Designing a minibinder against a Bacteroidia thymidine kinase

How does a small protein grip a surface that is part oily and part polar? This site on thymidine kinase from Bacteroidia mixes leucine, methionine and tyrosine with lysines and exposed backbone groups. A binder must cover the nonpolar parts while offering partners to any polar groups it takes away from water.

The target: MVHIITGDIHSGKSTRFLNLYSQGNREVGLYAKKLYAPDQTIAGYNLVLLPIMDEIPFICLKESVENHGDYYMQGRFAFWKEAFKKGEDYILGSPSEKGVWIDEVGGLELKGLGFDFLLRTLIDSHRDVTFTVRTSLLKSVLDRYNITEYILL

The starting binder, 70 residues long: MTFIGQAVEELQSASREDMEAAFKRLEERIEESENGDGGKFSKKQLRYLLEPIYPEIYHEALEAEEEQAQ

Modelled complex:
Amino acid sequence: MVHIITGDIHSGKSTRFLNLYSQGNREVGLYAKKLYAPDQTIAGYNLVLLPIMDEIPFICLKESVENHGDYYMQGRFAFWKEAFKKGEDYILGSPSEKGVWIDEVGGLELKGLGFDFLLRTLIDSHRDVTFTVRTSLLKSVLDRYNITEYILL
Amino acid sequence: MTFIGQAVEELQSASREDMEAAFKRLEERIEESENGDGGKFSKKQLRYLLEPIYPEIYHEALEAEEEQAQ
């Protein structure tokens, strides 16, 4: 079954994600944890592997990277390609009866990058999935992954 | 209600001035518990779930104040 958490920027999607996750049974997941600069701006993200809570580098500012080939570039951020692979391997190596939680599905996935293969694999195998997505991208994500039955949280 | 659910409500109810103290009291509650959230999540896991929630709620409160000041 597919469950979807939507919201605009500043709607608390990540807080709702963690709150709802905490009500479950320690299922597996990927969470993009914000890293704040001293001036309170977002300077990057670490990928957190749920429920084990391991963190790996994930997203940083474009100006902080030297080897652009290791990253997907989007907006002001650079997305470390290896982090997506590590996250995918973690989820696909988990017991298939566990539901999967993913924060966040967005523009990279709509381009066939990021977690695109992971999502396609989980949905095609009918695995229980909960993910966050910006409200403006919801229709596009539903169309790309051919999601016709879902629960909006 | 789970510990994280209660924590979200307490932080969202606090003024921005009081929110850090509320967060520290929540961290103390985790440390003082004998078996975390009824054995579902360990103390370490509860800290990891709570840690990212505080700055998100804090920034939402700050942004709301800035919008009302315009």

All structures and outcomes here are computed, and none is measured. Each design makes one or more swaps in the baseline, the best binder so far, and is compared with it.

1. What does T2H do to complex formation? Prediction: it is disfavoured. In the binder's opening loop, histidine rests against target Gln23 just as threonine did, and binder Lys40 gains a hydrogen bond to the backbone of target Gly24. These contacts do not explain the decline.

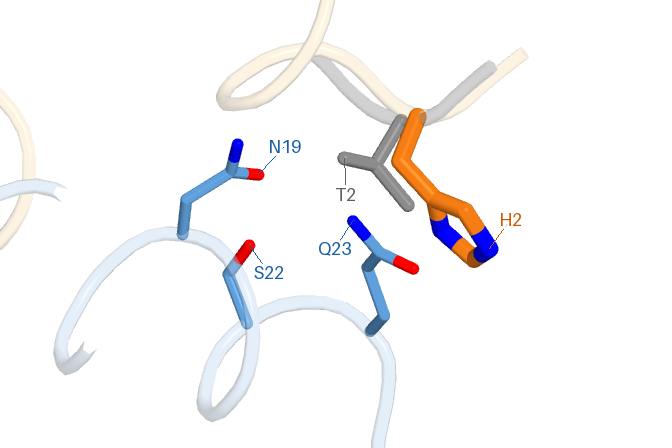
T2H near target Asn19, Ser22 and Gln23, with the old side chain gray, the new one orange and target residues blue. In every panel, a dashed line is a polar contact in that particular model; the discussion ignores those that don't recur across predictions.

2. Would L49Q+E63V be expected to raise or lower binding? Prediction: lower it sharply. In binder helix 3, Leu49 covers target Tyr21 and Met53, while Glu63 hydrogen-bonds to target His10. The variant has no reliable docked position. Making an oily contact polar and a polar contact oily could each be costly, and their effects cannot be separated.

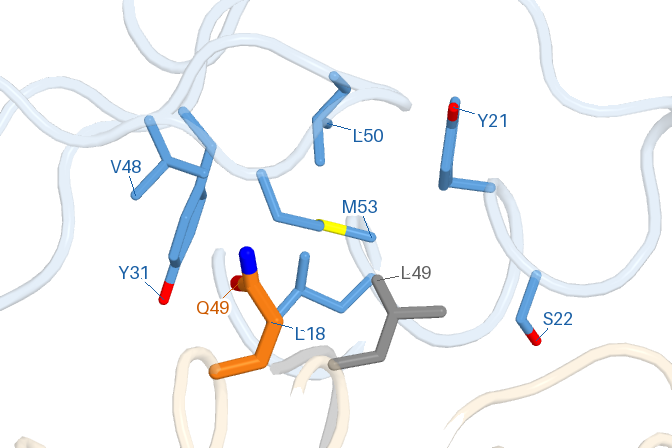
L49Q laid onto the earlier design's pose, near target Leu18, Tyr21 and Met53.

3. Is the binder improved by E56D? Prediction: apparently not; little changes. Glu56, in helix 3, touches target Ser14, hydrogen-bonds to Thr15 and forms a salt bridge with Lys34. The shorter aspartate keeps only the bridge but finds a hydrogen bond to target Tyr36. Binder Glu63 also loses its hydrogen bond to target His10. Perhaps charge matters more than reach at position 56.

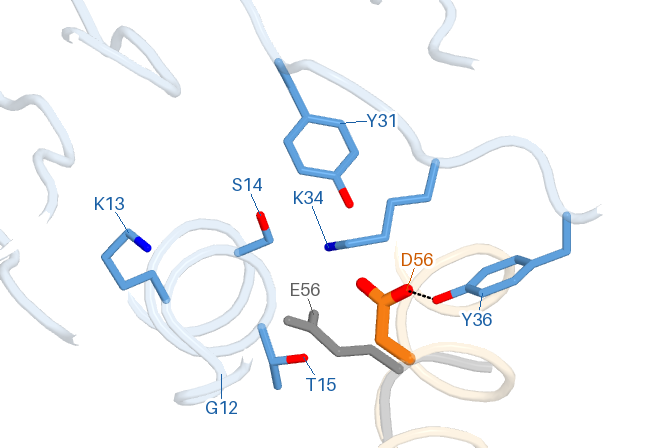
E56D among target Ser14, Thr15, Lys34 and Tyr36.

4. Is the E56Q variant an improvement on the baseline? Prediction: no, a step backward. Glutamine has glutamate's length and still hydrogen-bonds to target Thr15 and Lys34, but a neutral amide cannot form a salt bridge. Taken with the aspartate result, this suggests that the negative charge is what counts.

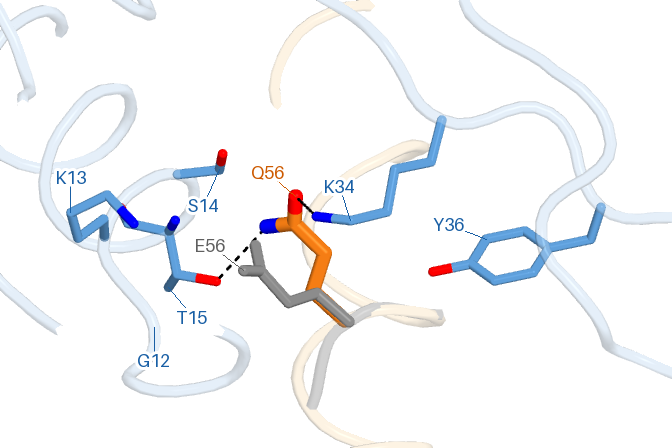
E56Q near target Thr15 and Lys34.

5. Does the V8S variant show enhanced affinity? Prediction: no, greatly diminished. Val8, on binder helix 1, lies against target Thr15 and Asn19; with serine, no convincing complex emerges. Those neighbours are polar, yet their carbon atoms seem to need a nonpolar partner. Valine may also support the binder's own fold.

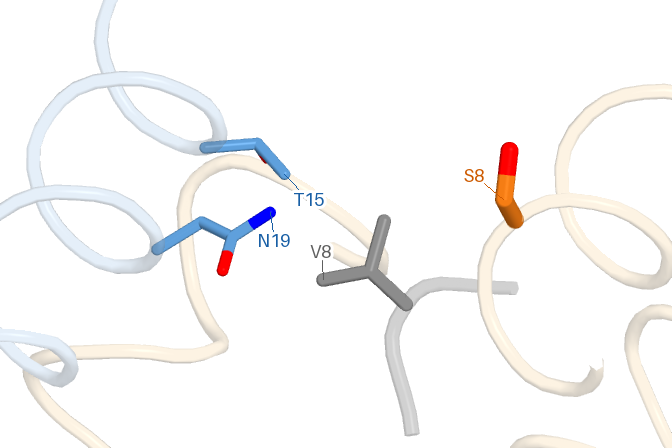
V8S laid onto the earlier design's pose, beside target Thr15 and Asn19.

6. How does L49I affect complex formation? Prediction: it is disfavoured. Isoleucine keeps the contact with target Met53 but loses Tyr21, and a new hydrogen bond from binder Gln45 to target Arg26 does not compensate. Isoleucine is as oily as leucine but branches closer to the backbone, so shape probably matters here.

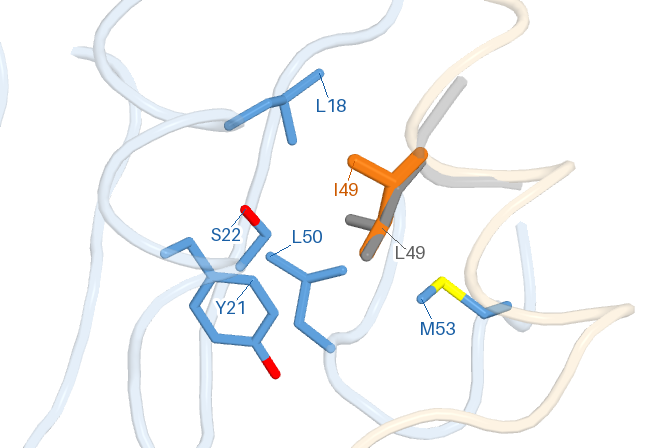
L49I near target Tyr21 and Met53.

7. Should I53Q+E56K raise or lower binding? Prediction: lower it drastically. Binder Ile53, in helix 3, sits against target Thr15 and Leu18, and after the swaps no dependable binding arrangement is found. Lysine at 56 would face the like charge of target Lys34, and glutamine would put an amide against leucine. Either could be responsible.

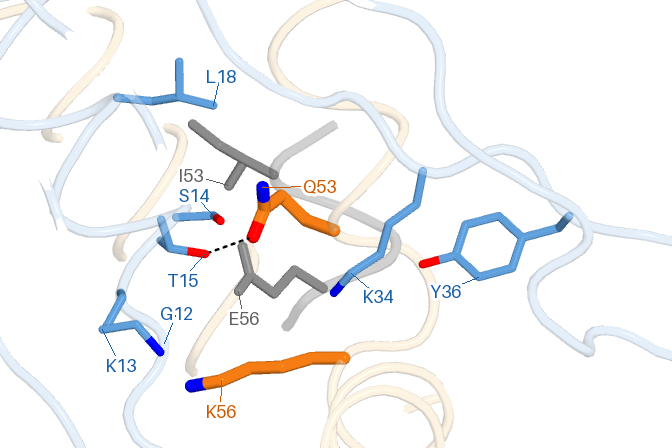
I53Q+E56K near target Thr15, Leu18 and Lys34.

8. Does P55V improve the binder? Prediction: it appears so. Valine leans on target Tyr36, as proline did. Target Thr15 loses its contact with binder Ile53 and its hydrogen bonds to Glu56. Binder Lys40 gains a bond to the target's Gly24 backbone, but that also appears in the less favourable designs 1 and 4. The contacts give no clear explanation; restoring the backbone NH that proline lacks may steady helix 3. P55V joins the baseline.

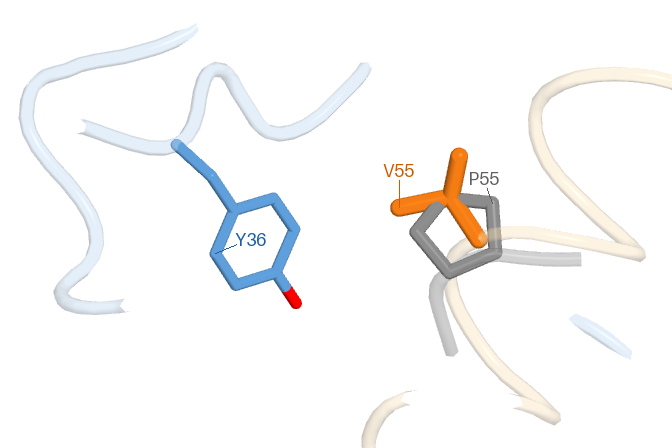
P55V beside target Tyr36.

9. Is H59Q an improvement on this new baseline? Prediction: no, a setback. Binder His59, further along helix 3, touches target Tyr36 and hydrogen-bonds to Gln40. Glutamine keeps only the Tyr36 contact. Although binder Tyr48 gains a hydrogen bond to target Glu55, the rigid histidine ring seems better placed to serve both neighbours.

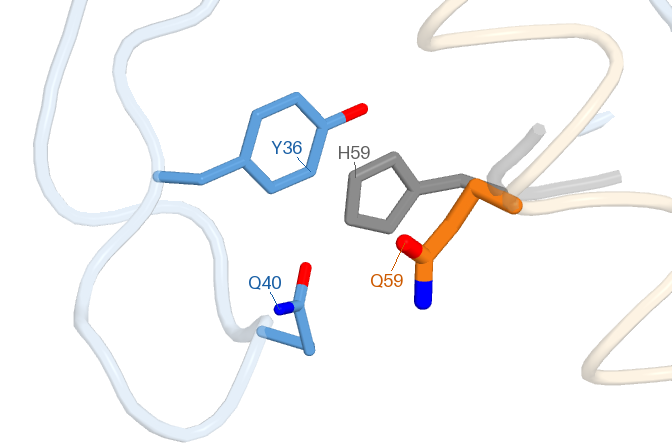
H59Q near target Tyr36 and Gln40.

10. Does E60K enhance affinity? Prediction: no, it is comparable. Binder Glu60, in helix 3, hydrogen-bonds to the backbone of target Gly12; lysine uses that of His10 instead. Around target Thr15, binder Ile53 and Glu56 regain contact while Ile57 loses it. A backbone offers both donors and acceptors, which may be why either charge is tolerated. Glu60 stays.

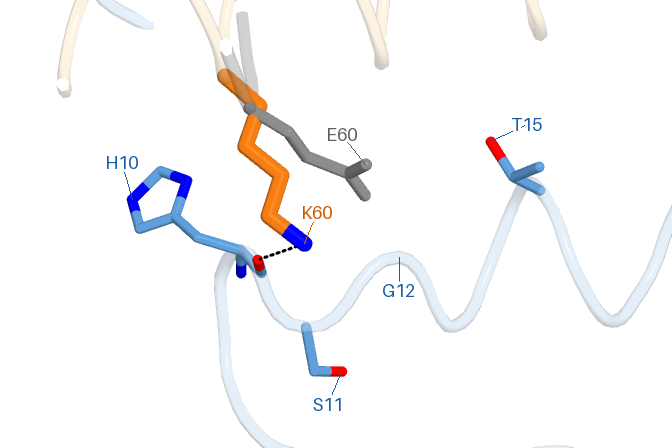
E60K near target His10, Gly12 and Thr15.

11. What happens to complex formation with E51W+E63L? Prediction: it is strongly disfavoured. Binder Glu51, in helix 3, forms a salt bridge with target Lys33, whereas tryptophan finds no lasting partner. Leucine at 63 still touches target His10 but cannot hydrogen-bond to it. Trading polar pairings for nonpolar bulk probably hurts, though neither swap can be singled out.

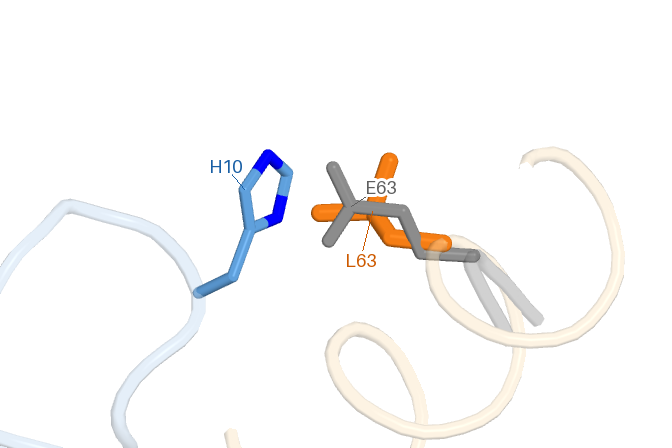
E63L beside target His10.

12. Is K40D+Q45I likely to raise or lower binding? Prediction: lower it greatly. Binder Lys40, in a loop, hydrogen-bonds to the backbone of target Gln23 and Gly24, and through its own backbone to Arg26; aspartate holds none of these. Gln45, in helix 3, bonds to the backbone of target Pro51. Isoleucine loses that link, though it keeps touching Met53 and reaches Arg26. Both swaps remove side-chain donors for backbone carbonyls, a plausible shared cause.

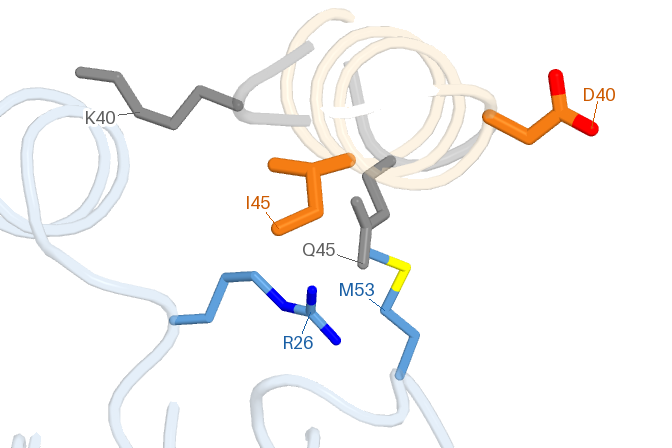
K40D+Q45I near target Arg26 and Met53, with the old binder laid onto the new pose.

13. Is the binder improved by V8A+L49A? Prediction: apparently not; binding worsens markedly. The model cannot place this variant with confidence. Alanine is nonpolar but probably too short to replace valine against target Thr15 and Asn19, or leucine against Tyr21 and Met53. The share of each swap is unknown, though both positions have already proved sensitive alone.

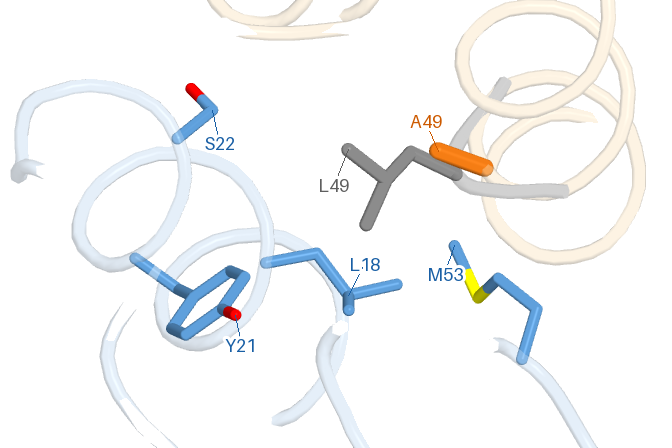
L49A near target Tyr21 and Met53.

14. Does I53V+Y58E improve on the baseline? Prediction: no, it is a large step backward. Valine still touches target Leu18, and neither tyrosine nor glutamate at binder position 58 steadily meets the target. Binder Lys40 loses its bond to target Gly24, while some packing appears elsewhere. The contacts hardly explain so large a drop; looser packing within the binder is one possibility.

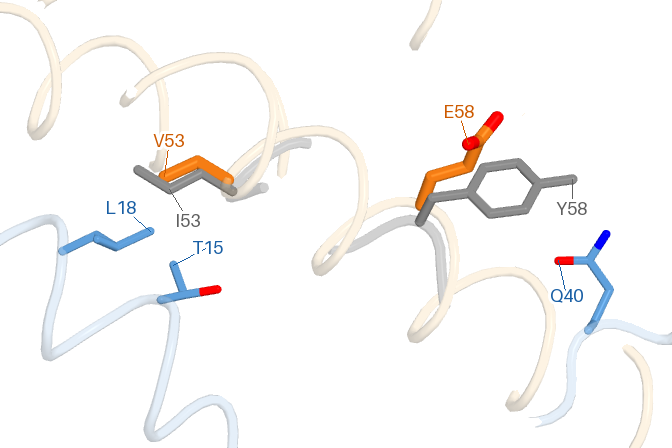
I53V+Y58E near target Thr15, Leu18 and Gln40.

15. Does Y48M+P52M show enhanced affinity? Prediction: yes, enhanced. Both positions lie in helix 3, and Met48 touches target Met53 as tyrosine did. Pro52 meets only target Leu18 and Tyr31, whereas the long, flexible Met52 also reaches Lys33, Val48 and Met53. Binder Glu56 gains a hydrogen bond to target Tyr31, Glu60 switches from target Gly12 to Thr15, and Val8 slips off Thr15. Fuller coverage of the hydrophobic patch is a likely reason, though neither swap is tested alone. Both enter the baseline.

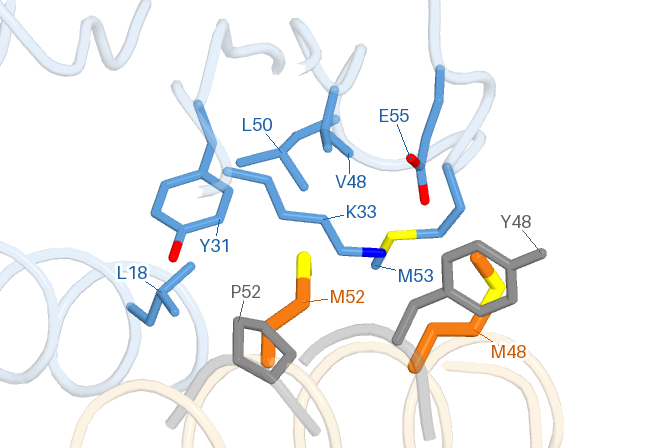
Y48M+P52M near target Leu18, Tyr31, Lys33, Val48 and Met53.

16. How does complex formation respond to M52A+E63G? Prediction: it is disfavoured. Alanine at 52 retains only target Tyr31, glycine at 63 lets go of target His10, and binder Leu49 loses target Tyr21. This fits the idea that position 52 benefits from a long side chain, but the lost His10 contact and glycine's tendency to loosen helices could also contribute.

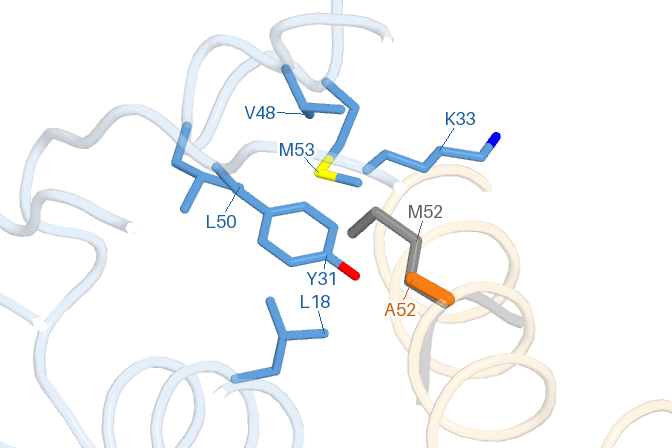
M52A near target Leu18, Tyr31, Val48 and Met53.

17. Would E27K raise or lower binding? Prediction: neither; it would likely stay about the same. Position 27 lies on binder helix 2, and neither side chain makes a lasting contact with the target. The charge reversal presumably has no partner to disturb, and the baseline stands.

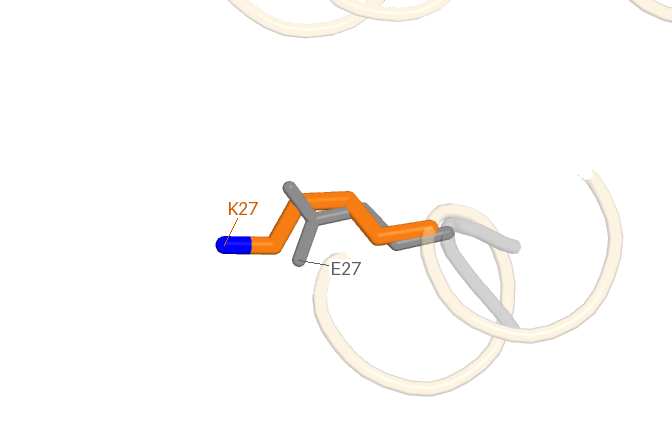
E27K, with no target residue close enough to be drawn.

The best binder is design 15, which carries Y48M+P52M+P55V. It is predicted to bind far better than the starting binder, with a confidently modelled interface.

Its sequence: MTFIGQAVEELQSASREDMEAAFKRLEERIEESENGDGGKFSKKQLRMLLEMIYVEIYHEALEAEEEQAQ

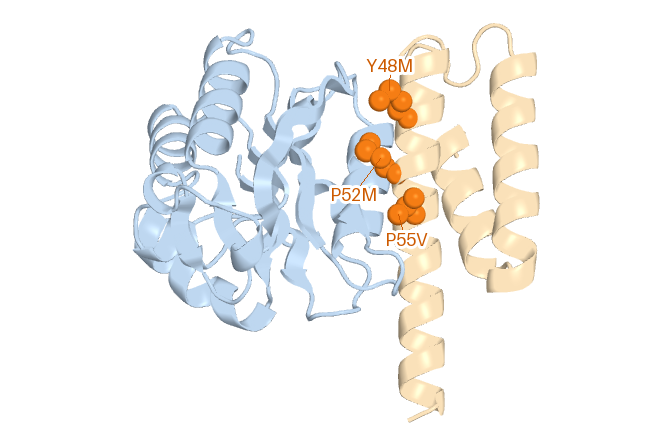
The final complex, with the target pale blue, the binder pale orange and side chains that differ from the start as orange spheres.

So what does this target want? The predictions favor a well-fitted nonpolar face on binder helix 3: leucine at 49 against target Tyr21 and Met53, isoleucine at 53 against Leu18, valine at 55 against Tyr36, and methionines at 48 and 52, the latter spanning the patch around Leu18, Tyr31 and Val48. On helix 1, they favor keeping valine at 8, beside target Asn19.

Around that face, the predictions favor an acid at binder position 56 for target Lys34, and histidine at 59 for Tyr36 and Gln40. Less certainly, since they change only in combinations, they favor keeping binder Lys40 and Gln45 for the target's backbone, Glu63 for His10, and Glu51 and Tyr58, although those last two lack steady target contacts in the final model. Positions 27 and 60 tolerate either charge. The changes to avoid are shrinking the nonpolar contacts or making them polar, removing the negative charge at 56, and stripping hydrogen-bonding groups from the rim.